# Side-chain edits in a minibinder against ribosomal RNA large subunit methyltransferase H

The target is ribosomal RNA large subunit methyltransferase H from Bdellovibrionota, possibly a single domain of the protein. Its site combines helices and loops, with hydrophobic side chains bordered by polar and charged ones.

Target sequence: MARQIHLIVVGKLKDPHLEAVENDYLKRINNPELVIHEVKASAENKEAEAEAILKKVRDLSQGGGTHMIAMTEWGKRSTSVNFAEWTRQLIERPAKIFFIIAGAEGFSEEILKNCQERISLSELTFPHKLARILLVEQLYRAQTIRSGHPYHN

Starting binder, 63 residues: MTFEELLEKAVEDTRKIKKTKSKKEKEEYSSEIYRIMGEVIMEFGSEKLIELAKAIKKAAAEQ

Computed backbone of the complex, before any changes:
Amino acid sequence: MARQIHLIVVGKLKDPHLEAVENDYLKRINNPELVIHEVKASAENKEAEAEAILKKVRDLSQGGGTHMIAMTEWGKRSTSVNFAEWTRQLIERPAKIFFIIAGAEGFSEEILKNCQERISLSELTFPHKLARILLVEQLYRAQTIRSGHPYHN
Amino acid sequence: MTFEELLEKAVEDTRKIKKTKSKKEKEEYSSEIYRIMGEVIMEFGSEKLIELAKAIKKAAAEQ
């Protein structure tokens, strides 16, 4: 039974305003908890980034099953309600769940072939910092939908 | 500030990034854009943040 959702991102947020926003959401994501793992950005070397991502997945999985989800603009899109239902189904699977956000150069083919699903937050390509914040907010929103908690900004 | 005011400010900052040669000024404008993004998602939600991002991308491409 998965008790955490993992988000692996290439690079650091590096902005105190976005860090504060992200931390505020993270404190409220607890069913299940969201844990963010930053791997080092490797300028113009997405193969090195892929190796770092896969190593992190292996270390966190500890030999168990994994379900890797690539966040891409060309992935499957859904409403917030459908996204919430999908996350509910993922949480009940035995495999550990990893959302992956690539660095500036995008995903290597090695990462893409290791991912079971490809999901889009929007029809537009976003810089990784924006994609990261959007995903964190959407995961919080999904939690509120699953629990029936009202949530408005 | 209203969403429209925040959007206009972020677009303006994007244009200033393209015009300035100062690395420090580019970092300051970028930081303000990120502050605006944080305010927008917290006060207006992710749909408005996406709208803001579209405007920023358009401004970056059109100058």

Binder helix 2 lies against target residues that include Asp15, His17, Val21 and Ile133, while helix 3 covers target Phe126, Leu130 and Leu134. All structures are computer models, and effects on binding are predicted by scoring them, not measured. Each variant is made from, and compared with, the working design, meaning the best so far.

## R35H

Binder Arg35, in helix 2, rests against target His17. Changing it to histidine is a predicted loss, and the binder can no longer be placed reliably. The shorter ring may be unable to reproduce arginine's packing.

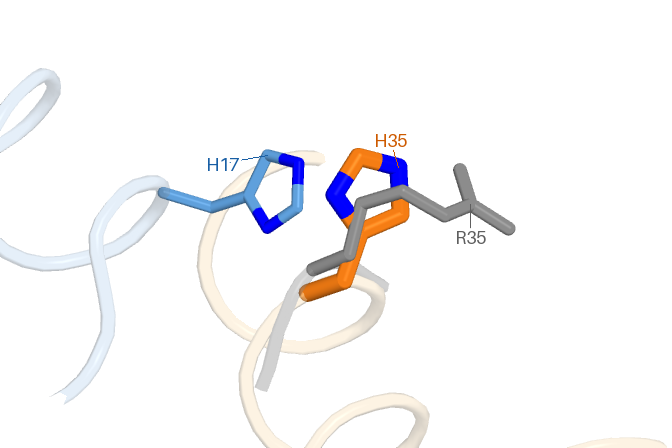
R35H beside target His17, with the old side chain gray, the new one orange and the target blue. Each close-up shows one of several predicted models, with close polar atoms joined by dashes; some don't hold up in repeat predictions, and the text doesn't count them.

## L49I

Binder Leu49, in helix 3, contacts target Leu130 and Leu134. The isoleucine variant is inferior by the score. It keeps both partners, but packing shifts elsewhere: binder Met37 gains target Leu130, binder Ile41 replaces Met42 against target Tyr25, and binder Ile50 loses target Phe126 and Leu134. Branching nearer the backbone may alter how the helices sit.

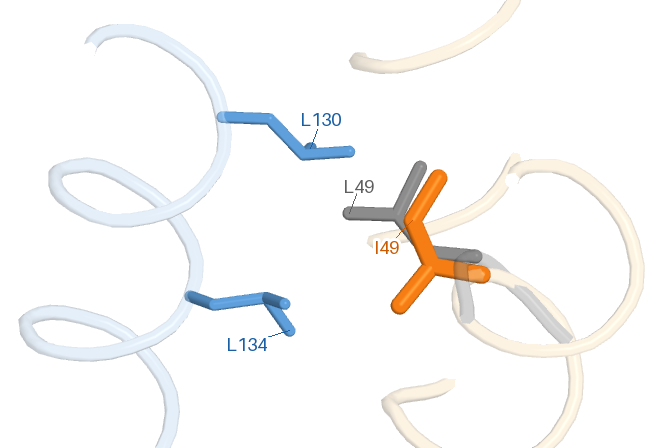
L49I with target Leu130 and Leu134.

## S31T and I41Y

In helix 2, binder Ser31 grazes target Asp15 and His17, while binder Ile41 packs against target Ile133, Leu134 and Glu137. Together the edits give a large predicted loss, with no dependable binding arrangement. Tyrosine may be too bulky, although this variant cannot separate the two effects.

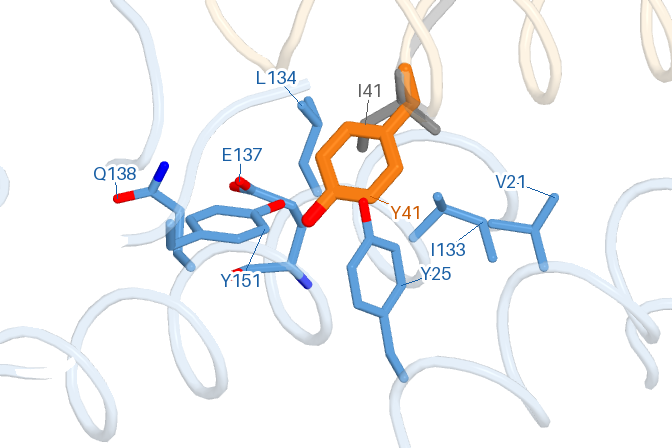
I41Y overlaid on the earlier design's pose, near target Tyr25, Ile133, Leu134 and Glu137.

## M42E and I50R

Binder Met42 touches target Val21 and Tyr25, and binder Ile50 touches target Phe126 and Leu134. This variant is predicted to bind more weakly, and its placement is uncertain. Both edits bring charge to hydrophobic contacts, so either could carry a cost for shedding water.

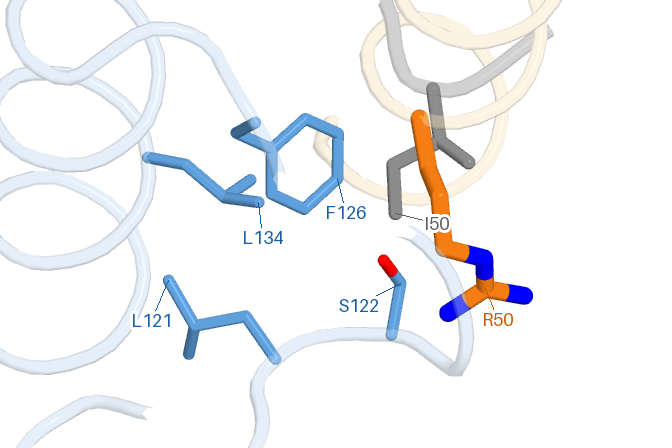
I50R among target Leu121, Ser122, Phe126 and Leu134.

## G38A and S46G

Binder Gly38, in helix 2, scarcely reaches target Leu18 and Val21. Binder Ser46, in helix 3, hydrogen-bonds to target Glu137 and Gln138. The variant is superior by the score and becomes the working design.

Ala38 now packs against target His17 and Val21, whereas Gly46 gives up the hydrogen bonds and only brushes target Leu134, Glu137 and Arg141. The added methyl may fill a small gap and steady the helix, but neither edit can be credited alone.

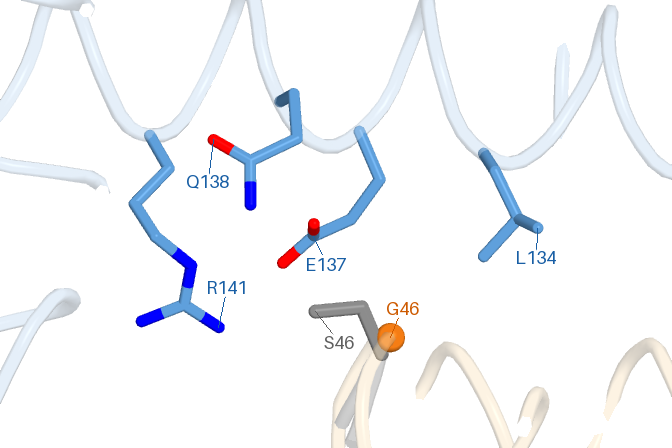
S46G near target Leu134, Glu137, Gln138 and Arg141.

## I41Y and A53R

Binder Ile41 lies against target Ile133 and Glu137, and binder Ala53, in helix 3, against target Phe126. The combination is predicted to be very harmful. No reliable complex emerges, perhaps because of crowding by tyrosine, arginine's charge beside a hydrophobic surface, or both.

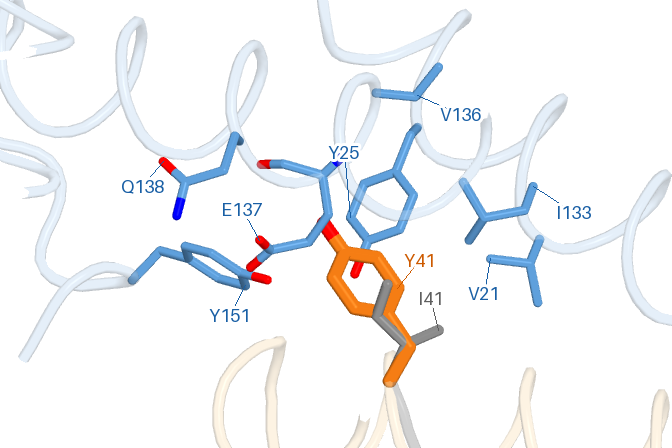
I41Y superimposed on the earlier design's pose, with target Val21, Tyr25, Ile133 and Glu137.

## A38S and I41F

Binder Ala38 contacts target His17 and Val21, while binder Ile41 contacts target Ile133 and Glu137. By the score, this variant is far inferior, and its docking is unresolved. Phenylalanine preserves hydrophobicity but may have an unsuitable shape. Serine could also contribute by burying a hydroxyl without a partner.

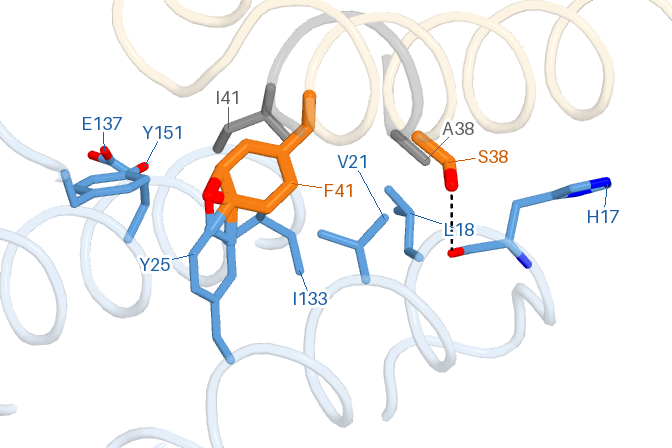
A38S and I41F with target His17, Val21, Tyr25, Ile133 and Glu137.

## Y34M

Binder Tyr34, in helix 2, packs against target Asp15, Leu18 and Lys129. Methionine here brings a predicted loss. It reaches the same residues, but binder Met42 loses contact with target Tyr25. A broad, rigid ring probably seats the helix better than a flexible chain does.

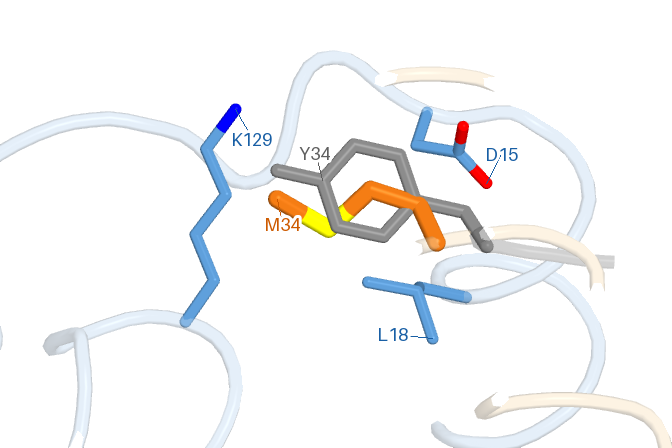
Y34M against target Asp15, Leu18 and Lys129.

## S31D

Binder Ser31 makes only glancing contact with target Asp15 and His17. With aspartate in its place, the binder is predicted to bind much more tightly, and the edit is carried forward.

Asp31 hydrogen-bonds to target His17. Binder Ile41 also gains a backbone hydrogen bond to target Tyr25, and binder Lys54 a salt bridge with target Glu123. Carboxylates are good hydrogen-bond acceptors, and the new bonds apparently outweigh any repulsion from the nearby negative charge of target Asp15.

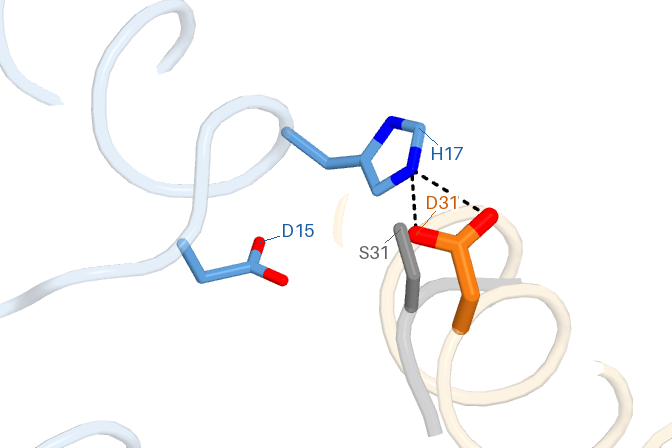
S31D beside target Asp15 and His17.

## E8A

Binder Glu8, in helix 1, has no persistent contact with the target. Alanine is predicted to be harmless but offers no gain, so it is not kept. It also stays clear of the interface, which likely explains the tolerance.

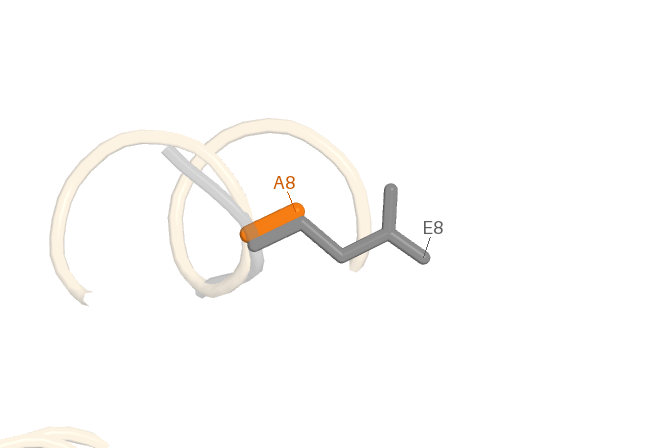
E8A, with no target residue close enough to draw.

## I41Y

Binder Ile41 packs against target Ile133, Leu134 and Glu137, and its backbone bonds to target Tyr25. Tyrosine alone produces a large predicted loss and leaves the binder without a well-defined position. The ring probably overfills this space, which could also account for the earlier variants with aromatics here.

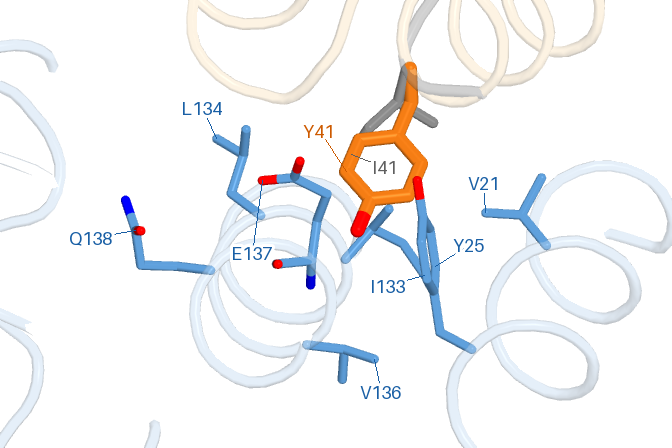
I41Y laid onto the earlier design's pose, among target Tyr25, Ile133, Leu134 and Glu137.

## E25L

Binder Glu25, in helix 2, forms no lasting target contact. The leucine variant is about level by the score and is not adopted. Leucine finds no partner either. The salt bridge from binder Lys54 to target Glu123 disappears, suggesting that it contributes little.

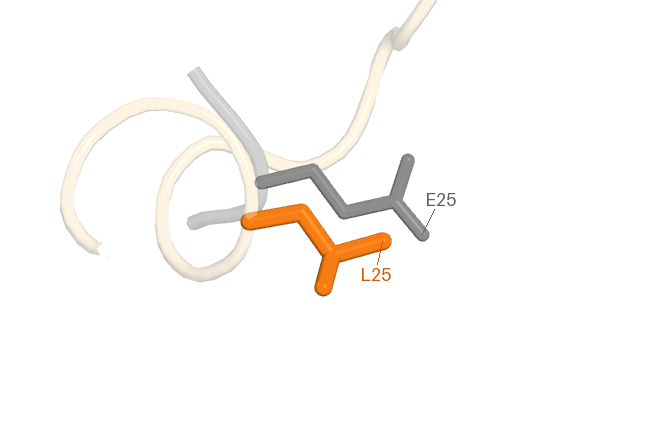
E25L, with no target residue within drawing range.

## A53I

Binder Ala53 touches target Phe126. Isoleucine yields a predicted gain and joins the working design.

Ile53 spans target Phe126 and Leu130, so the larger hydrocarbon probably fills room that alanine leaves empty. Elsewhere, binder Met42 gains contact with target Asp24, and binder Lys57 hydrogen-bonds to the backbone of target Thr125. Binder Lys54 loses its salt bridge with target Glu123.

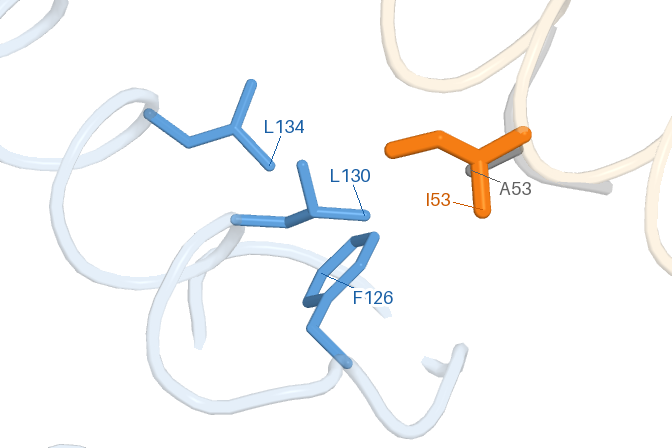
A53I with target Phe126, Leu130 and Leu134.

## E28A

Binder Glu28, in helix 2, does not steadily engage the target. Predicted binding is essentially unchanged with alanine, and the working design keeps glutamate. Alanine likewise makes no stable contact, so the position seems to matter little to the interface.

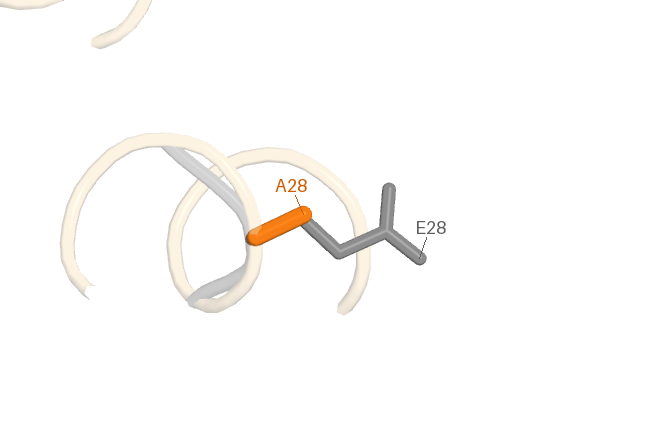
E28A, with no target residue near enough to show.

## M37F

Binder Met37, in helix 2, rests on target Leu130. Phenylalanine is predicted to be neutral and is not retained. The ring meets the same leucine, suggesting that this position accepts extra bulk without profiting from it.

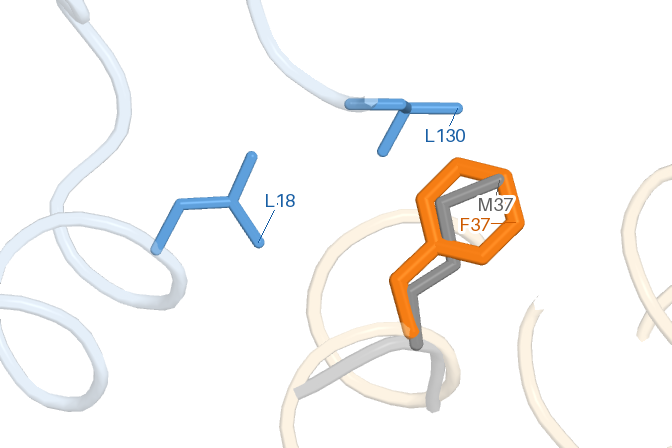
M37F near target Leu18 and Leu130.

## D31H and I50F

Binder Asp31 hydrogen-bonds to and packs against target His17, while binder Ile50 contacts target Ser122, Phe126 and Leu134. The variant is predicted to bind far more weakly, with no trustworthy placement. Removal of the carboxylate, crowding by phenylalanine, or both may be responsible.

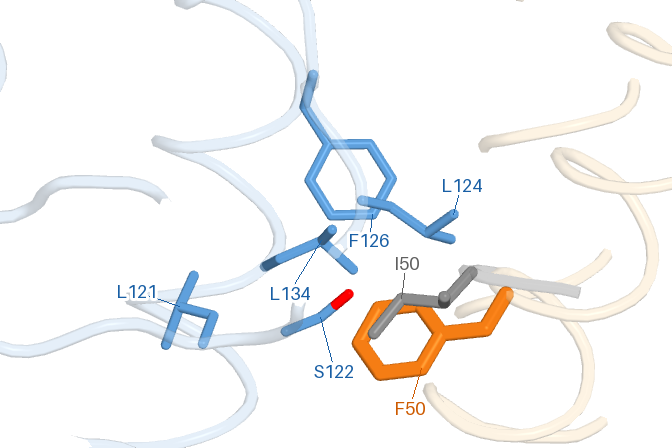
I50F among target Leu121, Ser122, Leu124, Phe126 and Leu134.

## D31R

Binder Asp31 bonds to target His17 while lying near the like-charged target Asp15. Reversing its charge is predicted to be strongly harmful. Arg31 only skims His17 and forms no salt bridge with Asp15. A short acceptor directed at the histidine appears more valuable than an opposite charge near the aspartate.

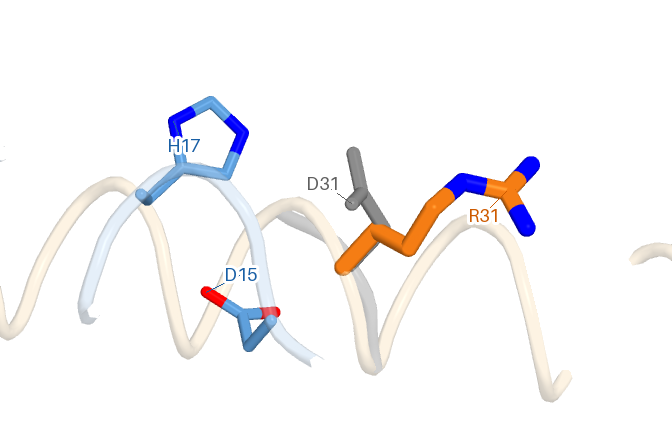
D31R beside target Asp15 and His17.

## A38Y

Binder Ala38 sits against target His17. Substituting tyrosine makes the variant far inferior by the score, and no convincing bound arrangement is found. Helix 2 probably approaches the target too closely here to admit a ring.

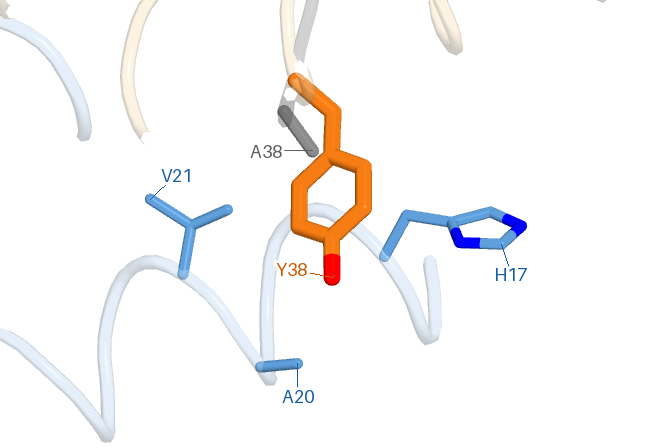
A38Y with target His17, Ala20 and Val21.

## D31L and R35S

Binder Asp31 and Arg35 both lie against target His17, with Asp31 supplying a hydrogen bond. Replacing both gives a large predicted loss and an uncertain binding geometry. Leucine's side chain cannot hydrogen-bond and serine lacks arginine's reach, so either may loosen the modelled hold on the histidine.

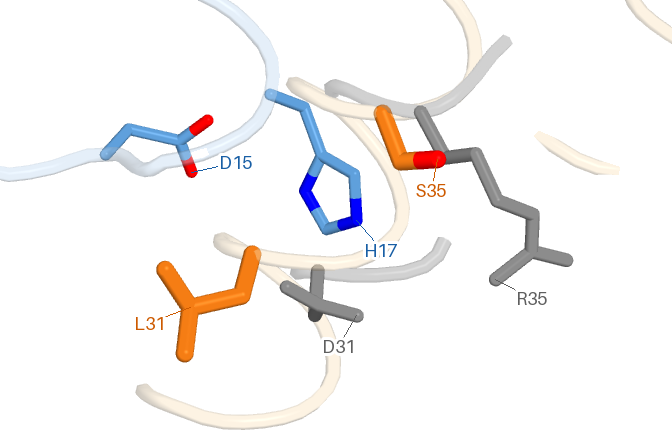
D31L and R35S near target Asp15 and His17.

## The design with S31D, G38A, S46G and A53I

The best design overall carries these four edits. It is far superior to the start by the score, and its interface is predicted with confidence.

Final sequence: MTFEELLEKAVEDTRKIKKTKSKKEKEEYSDEIYRIMAEVIMEFGGEKLIELIKAIKKAAAEQ

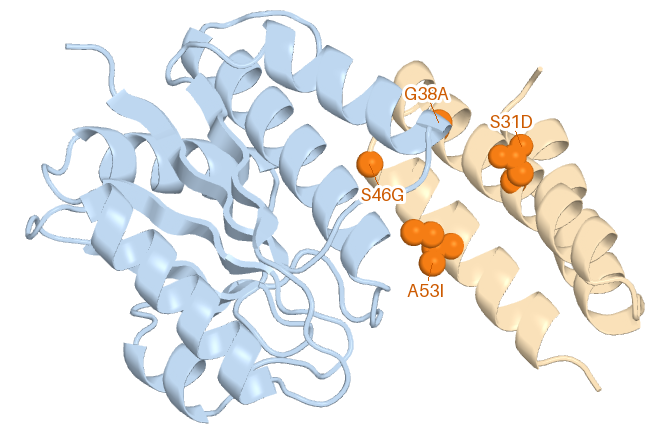
The final complex, with the target pale blue, the binder pale orange and side chains that differ from the start as orange spheres.

## What this target wants from a binder

The predictions favor a hydrophobic interface with a polar anchor at target His17. Binder position 31 does best with aspartate, which hydrogen-bonds to that histidine while binder Arg35 and the small Ala38 pack against it. Alanine's benefit is seen only together with Gly46. Nearby, binder Tyr34 is preferred to methionine over target Asp15 and Leu18.

Across the hydrophobic surface, the models favor aliphatic side chains of matching shape. Binder Ile41 fits against target Val21, Ile133 and Leu134, with binder Met42 alongside on target Tyr25. Binder Leu49, Ile50 and Ile53 cover target Phe126, Leu130 and Leu134, with leucine preferred to isoleucine at 49 and isoleucine to alanine at 53.

The predictions argue against tyrosine at binder positions 38 and 41, arginine at 31 and histidine at 35. Less certainly, because the edits are paired, they disfavor charge at 42, 50 and 53 and phenylalanine at 41 and 50. The edits tried at binder positions 8, 25, 28 and 37 make little predicted difference.